Client: The target is a DUF2922 domain-containing protein from Lactobacillales: MLKIKYENGGGTESIEYKSAADFLANQRLEVPDLEDYYKIVDVTLDGKPVELKDKTIIGLYKKFDNEDD

The starting antibody Fv, numbered sequentially along each chain, is: VH: EVQLVESGGGLVKPGGSLKLSCTASGFNLDKKSMSWVRQTPEKRLEWVAFIPGPDDETYYPDTVKGRFTISRDNAENTLYLQMSSLKSEDTAIYYCARIRLFSFSYWGLGTTLTVSS VL: DIQMTQSPSSLSASLGGRVTITCKASQDIDDILAWYQHKPGKGPRLLIHYASTLQPGIPSRFSGSGSGRDYSFSISNLEPEDVATYYCLQMEEGPSFGAGTKLELK

This is the structural model for those sequences.
């Protein structure tokens, strides 16, 4: 379970995915749930914090895309 | 279904002006990163304008800076490229493109500009 | 400015064959590299982003690899629909494209 708290300029919102793979698949859609520039406030995978150098949705995408190799 | 449809191309003399349009459907242009990219007669691809989300700041390569202006009208869901002081080197097919995942992820079919005496 | 050197400029290959196209960046681009297919009368089509990640709906016979400055793109089991011009793109700093590779079938 991937849980993301993010800011989209209008406030803090939350979204969940079954897995990192489901998040990646959604971001590859023509109209994904999340924009690349959204800032990440907090993110956990299966209850564990995810460490990010770039605290944005695109930063999270790149981290998991590299690991999904 | 996401679609981008360019229009407004044509034949213009050097020093002239022309405004291109790109109407989006299947998503809203508001706060989305968009670009204009052109293909020259030599088949080279070059970006010529960029408007990032969420802001409306605009960016241009030196080759067109001061002559080209990208803008959008959210009410019409349309992206524009205003071109002035046109040169023969600006002859190209102009594409509207959506930027995601550090890529030009969706492109229109293009509209052709010819700058000729 | 980051220059992309794409090789070769043209290729001719047989149906069912395999081709490889390369792009070399003038500096490290941290895998921020995409591959496009372009056919006349259509807009370019994104095939691969982040050097190796296939776009949804792109056949697995297309592949990408590489890191740092050196990147490769391959098509296996060539089909008639693969006749096109292919471009690499870096987006680490201000976008720049390779010069393109025209693919023809024998």

Consultant: All structures and outcomes here are computed, not measured in an experiment.

Client: The first trial is heavy K31G/P52A. K31 only grazes target Y37, and P52 has no lasting target contact. Would this variant outcompete the starting design?

Consultant: Plausibly not; they look evenly matched in the predictions. The backbone of heavy G31 hydrogen-bonds to target Y37, with no evident net benefit, and heavy A52 stays out of contact. The start remains the working design.

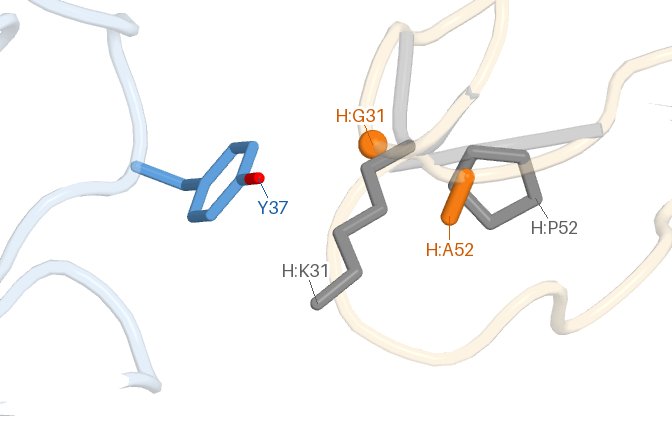
Heavy K31G/P52A near target Y37, with old side chains gray, new ones orange and target residues blue. Each close-up shows one of several predicted models, with close polar atoms joined by dashes; the text counts only contacts that most of the models share.

Client: In the light chain, H49 hydrogen-bonds to and rests against target Y61, while Y50 lies against target Y61 and K62. Is light H49V/Y50M a stronger binder?

Consultant: No, it is predicted to be far weaker and is dropped. Light V49 hardly reaches Y61, and light M50 meets target K62 and D65 instead. Losing the hydrogen bond and packing at Y61 probably hurts, though the two mutations cannot be separated.

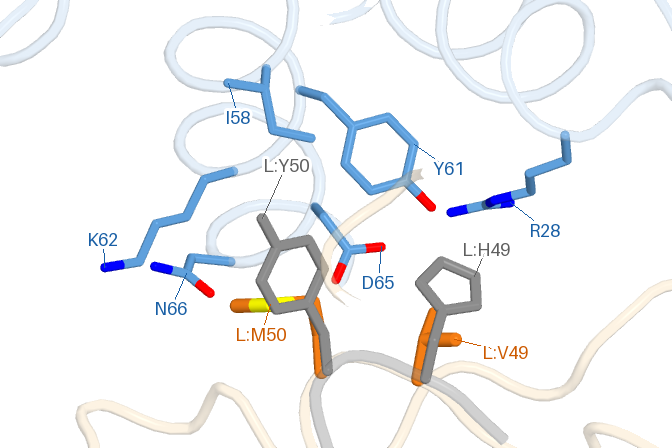
Light H49V/Y50M with target Y61, K62, D65 and nearby residues.

Client: Heavy Y106 leans on target E30 and hydrogen-bonds to its backbone, and light P56 sits against target R28. What's the binding outcome of heavy Y106S with light P56E?

Consultant: A predicted reduction, so neither is kept. Neither new residue holds a target contact. Serine is probably too short to reach E30, and glutamate forms no salt bridge with R28 despite their opposite charges.

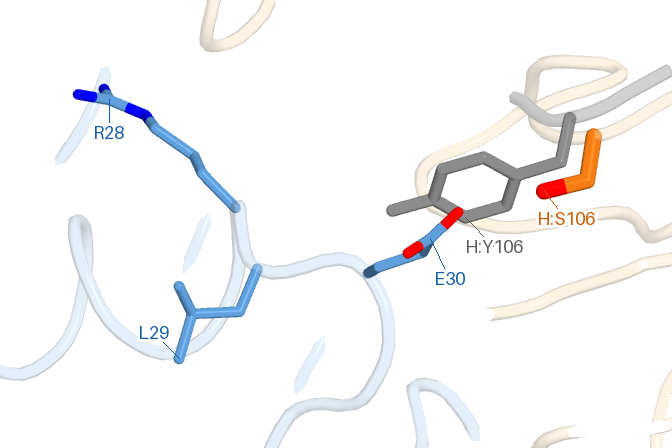
Heavy Y106S beside target R28, L29 and E30.

Client: Heavy K32 lies along target E35 in a salt bridge, and heavy P54 rests on target Y37. Could heavy K32H/P54Y boost binding?

Consultant: No, it is expected to reduce binding sharply, and the working design stands. Heavy Y54 still meets Y37 and heavy H32 hydrogen-bonds to E35, but the salt bridges to E35 from heavy K32 and R98 disappear. That lost charge pairing is a plausible cause.

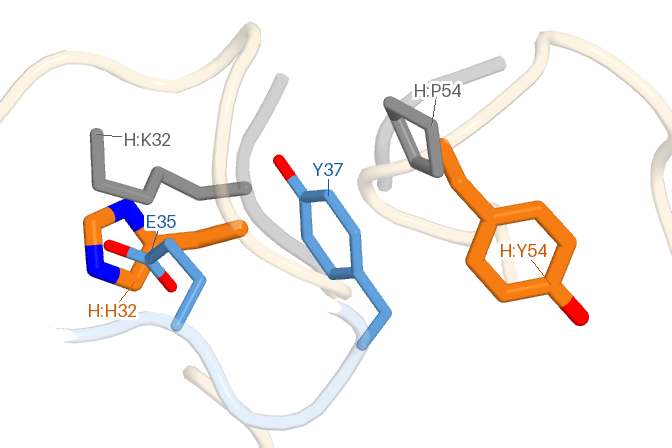
Heavy K32H/P54Y with target E35 and Y37.

Client: Heavy S33, in CDR-H1, has no stable target contact, while heavy P54, in CDR-H2, touches target Y37. Can you tell me whether heavy S33D/P54K damages the interface?

Consultant: It does not; predicted binding benefits, and both mutations enter the working design. Heavy K54 packs against Y37, heavy D33 brushes it, and the backbone of heavy K31 gains a hydrogen bond to it. The loops may settle better around that tyrosine, but neither mutation can take sole credit.

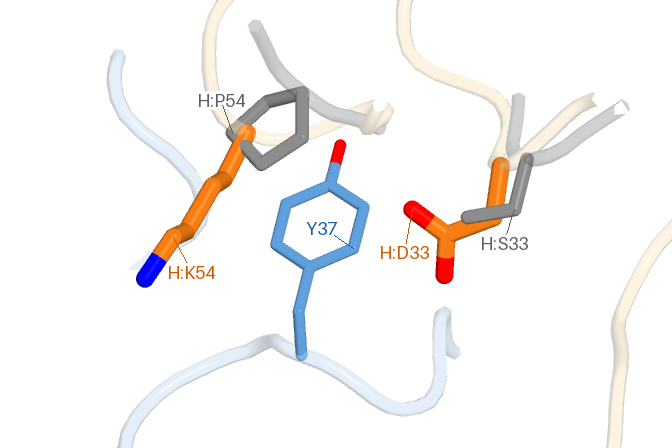
Heavy S33D/P54K around target Y37.

Client: The backbone of heavy G53 now hydrogen-bonds to target Y37, and heavy R98 forms a salt bridge with target E35. Does heavy G53I/R98I outperform the working design?

Consultant: No, it underperforms badly in the predictions and is discarded. Heavy I53 presses on Y37, and the backbone bonds from heavy positions 31 and 53 vanish. Heavy I98 loses E35, although heavy K32 pairs with it. Either loss could matter.

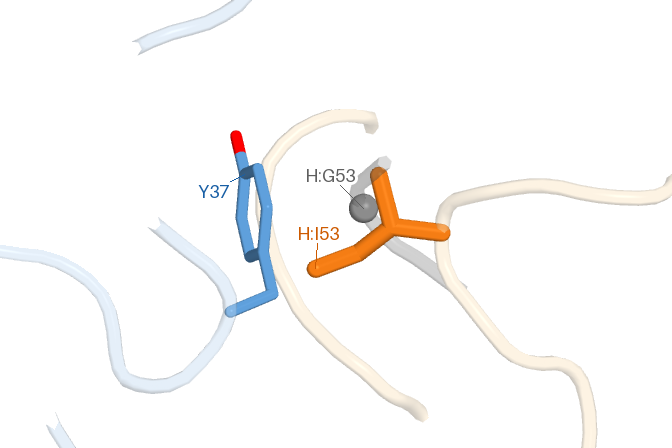
Heavy G53I next to target Y37.

Client: Heavy Y106 now only skims target E30, while light P56 still rests on target R28. Would heavy Y106D with light P56L outcompete the working design?

Consultant: Plausibly not; they are modelled as evenly matched, so nothing changes. Heavy D106 puts a negative charge near E30, and light L56 just brushes R28. Heavy K32 takes over the salt bridge to target E35 as heavy R98 turns to the E30 backbone, which may compensate.

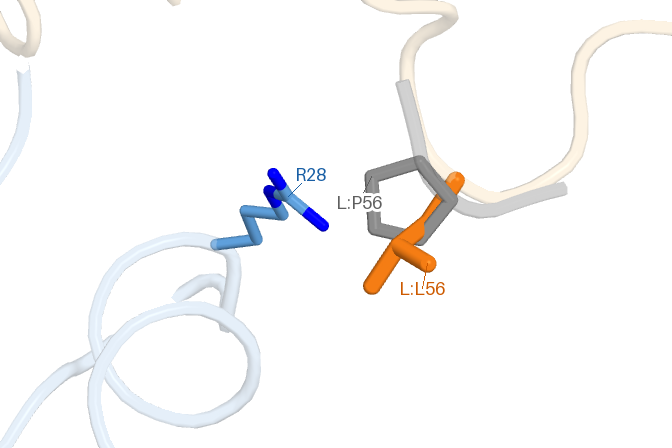
Light P56L beside target R28.

Client: Back to heavy G53 and its backbone bond to target Y37. Is heavy G53S alone a stronger binder?

Consultant: No, it is computed to be much weaker, so glycine stays. Heavy S53 contacts Y37, but the backbone bonds from heavy positions 31 and 53 are again missing. Even a small side chain may crowd the tyrosine, or the loop may need a backbone shape that glycine adopts most easily.

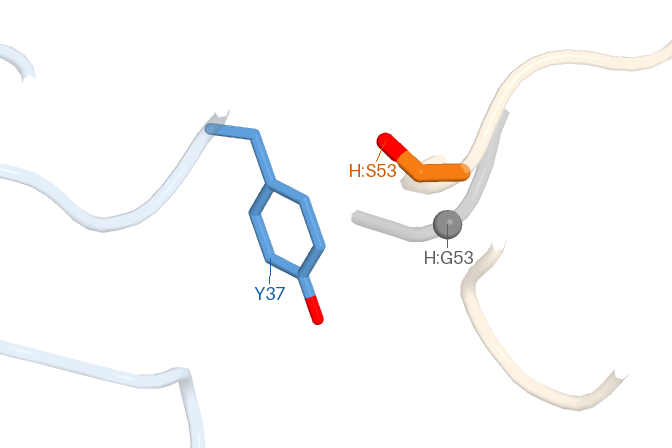
Heavy G53S with target Y37.

Client: What's the binding outcome of heavy G53L, at that same glycine bonded to target Y37?

Consultant: A large predicted reduction, and it is not kept. The complex cannot be placed reliably, so there are no contacts to interpret. The result fits the idea that this position has no room for a side chain.

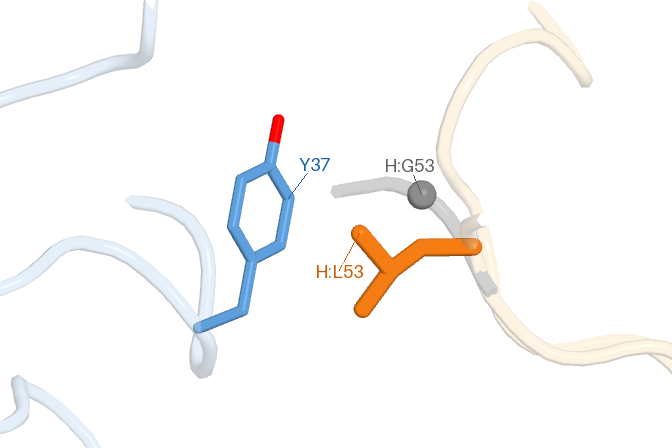
Heavy G53L with target Y37.

Client: Heavy F102, in CDR-H3, sits on target I58, and light T53 hydrogen-bonds to target D65. Could heavy F102V with light T53L boost binding?

Consultant: No, predicted binding falls steeply, and both are dropped. Heavy V102 still touches I58, and light L53 touches D65 but cannot hydrogen-bond through its side chain. Light H49 also stops packing against target Y61. The lost polar bond and the smaller hydrophobic group are both suspects.

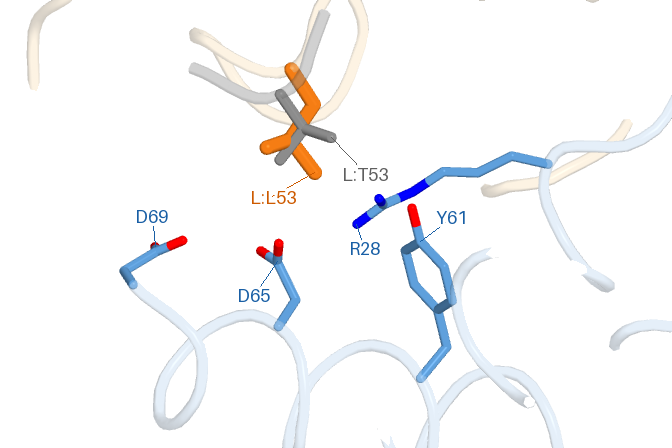
Light T53L among target R28, Y61, D65 and D69.

Client: Heavy D33 grazes target Y37, and heavy F102 covers target I58. Can you tell me whether heavy D33R/F102R damages the interface?

Consultant: Yes, binding is expected to suffer, so the working design stands. Heavy R33 lies against Y37 and heavy R102 against I58, so the contacts alone don't explain it. A charged group may be a poor partner for hydrophobic I58.

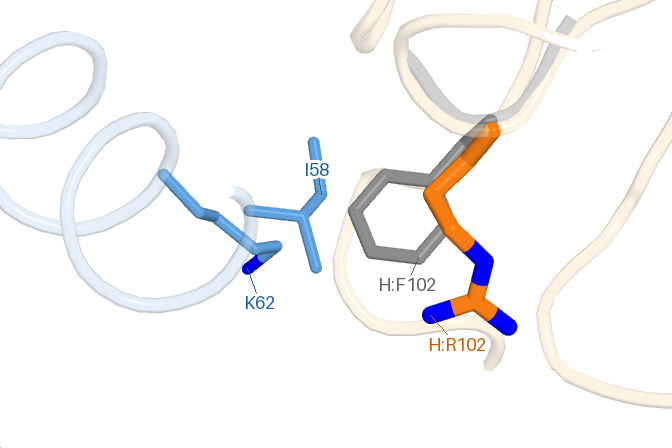
Heavy F102R near target I58 and K62.

Client: Heavy K31 has a backbone bond to target Y37. Heavy R100 hydrogen-bonds to the backbone of target Q27 and L29 and rests on target P32. Does heavy K31R/R100Q outperform the working design?

Consultant: Yes, it is predicted to, and both mutations are carried forward. Heavy R31 keeps the Y37 bond and adds one to the backbone of target N8. Heavy Q100 retains only the L29 bond, while light H49 gains contact with target R28. Arginine's reach to N8 may help, but neither mutation is tried alone.

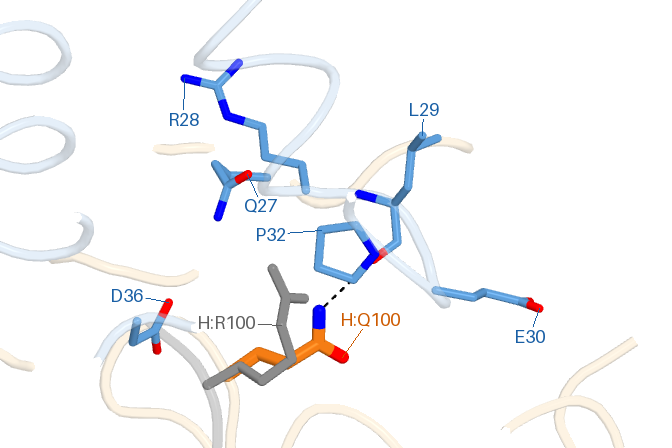
Heavy R100Q with target Q27, L29, P32 and their neighbors.

Client: Light Y50, in CDR-L2, lies against Y61 and K62 on a target helix. Would light Y50L outcompete the working design?

Consultant: Yes, the predictions suggest it would, and it joins the working design. Light L50 keeps both contacts and adds target D65, while light I32 now packs against K62 and light T53 against D65. The compact leucine probably lets the light chain sit more snugly on the helix. The earlier loss with methionine here may therefore owe much to its partner, light H49V.

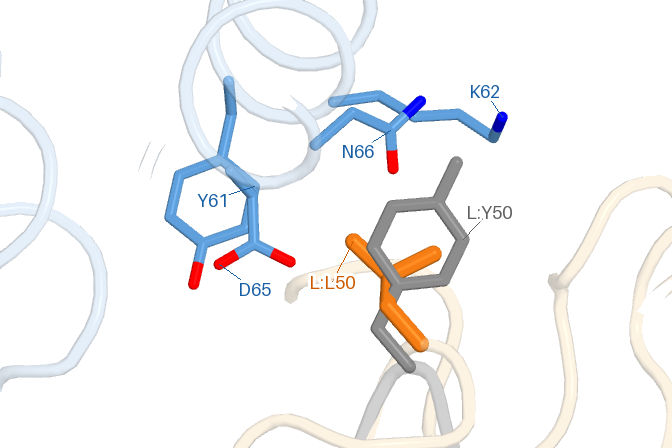
Light Y50L against target Y61, K62, D65 and N66.

Client: Heavy D33 now sits near the similarly charged target D36. Light D30 has a backbone hydrogen bond and a salt bridge with target K62. Is heavy D33T with light D30R a stronger binder?

Consultant: No, it is modelled as weaker and is set aside. Heavy T33 only brushes target Y37. Light R30 keeps the backbone bond but puts a positive charge beside K62, which likely outweighs any relief near D36.

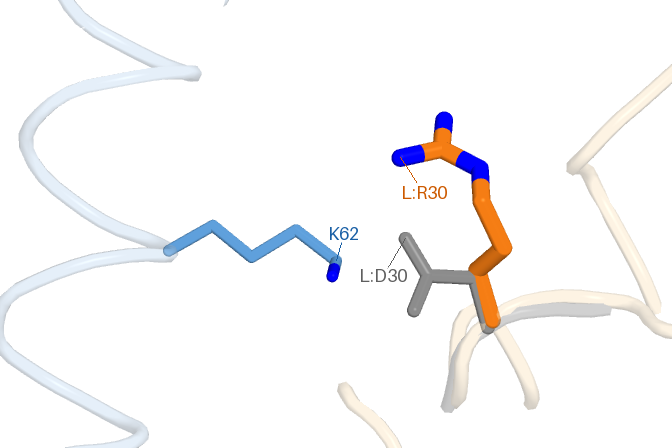
Light D30R beside target K62.

Client: Heavy R98 pairs with target E35, and heavy Y106 leans on target E30. What's the binding outcome of heavy R98Q/Y106R?

Consultant: No meaningful shift is predicted, so it is not adopted. Heavy Q98 loses E35, while heavy R106 forms a salt bridge with E30 and hydrogen-bonds to its backbone. Heavy V2 and Q100 lose their hydrogen bonds to target E30 and L29, respectively. Gains and losses seem to cancel.

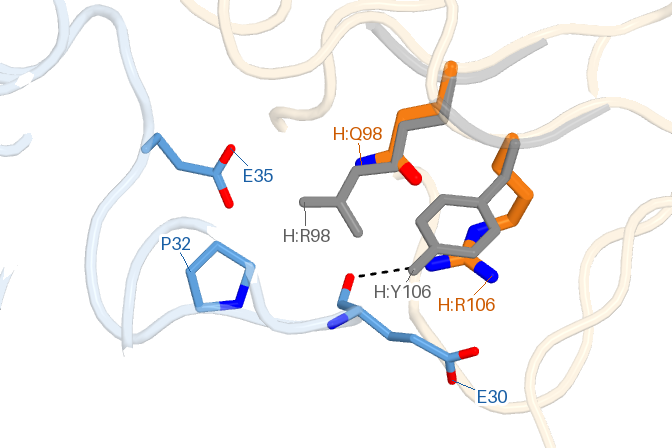
Heavy R98Q/Y106R with target E30, P32 and E35.

Client: Which design is best overall?

Consultant: The one carrying heavy K31R/S33D/P54K/R100Q and light Y50L. It is predicted to bind far better than the start, with a confidently modelled interface: VH: EVQLVESGGGLVKPGGSLKLSCTASGFNLDRKDMSWVRQTPEKRLEWVAFIPGKDDETYYPDTVKGRFTISRDNAENTLYLQMSSLKSEDTAIYYCARIQLFSFSYWGLGTTLTVSS VL: DIQMTQSPSSLSASLGGRVTITCKASQDIDDILAWYQHKPGKGPRLLIHLASTLQPGIPSRFSGSGSGRDYSFSISNLEPEDVATYYCLQMEEGPSFGAGTKLELK

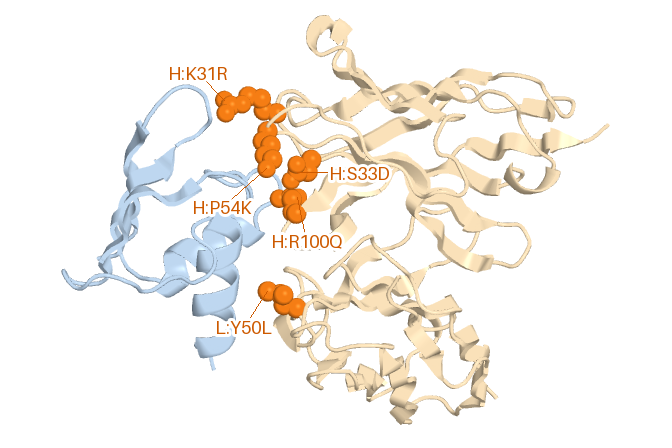
The whole final complex, with the target pale blue, the binder pale orange and side chains that differ from the start as orange spheres.

Client: What does this target want from a binder?

Consultant: Around target Y37, the predictions favor backbone hydrogen bonding and glycine at heavy 53, the clearest requirement. Alongside it, heavy K54 packs against the tyrosine and heavy R31 reaches target N8, though each arrives with a partner mutation.

On the target helix spanning I58 to D65, they favor hydrophobic side chains at heavy L101, heavy F102 and light 50, where leucine does better than tyrosine. Polar partners surround these: light H49 for target Y61, light T53 for target D65 and acidic light D30 for target K62.

Along the target's acidic loop, they favor positive charge near E35, supplied by heavy K32 and R98, with heavy Q100 bonding to the target L29 backbone and heavy V2 and Y106 meeting target E30. Heavy 106 appears more tolerant when other contacts compensate.

They argue against a side chain at heavy 53 and, less certainly because the mutations come in pairs, against removing both salt bridges to target E35, loosening contact with target Y61, shrinking or charging heavy F102, or placing positive charge beside target K62.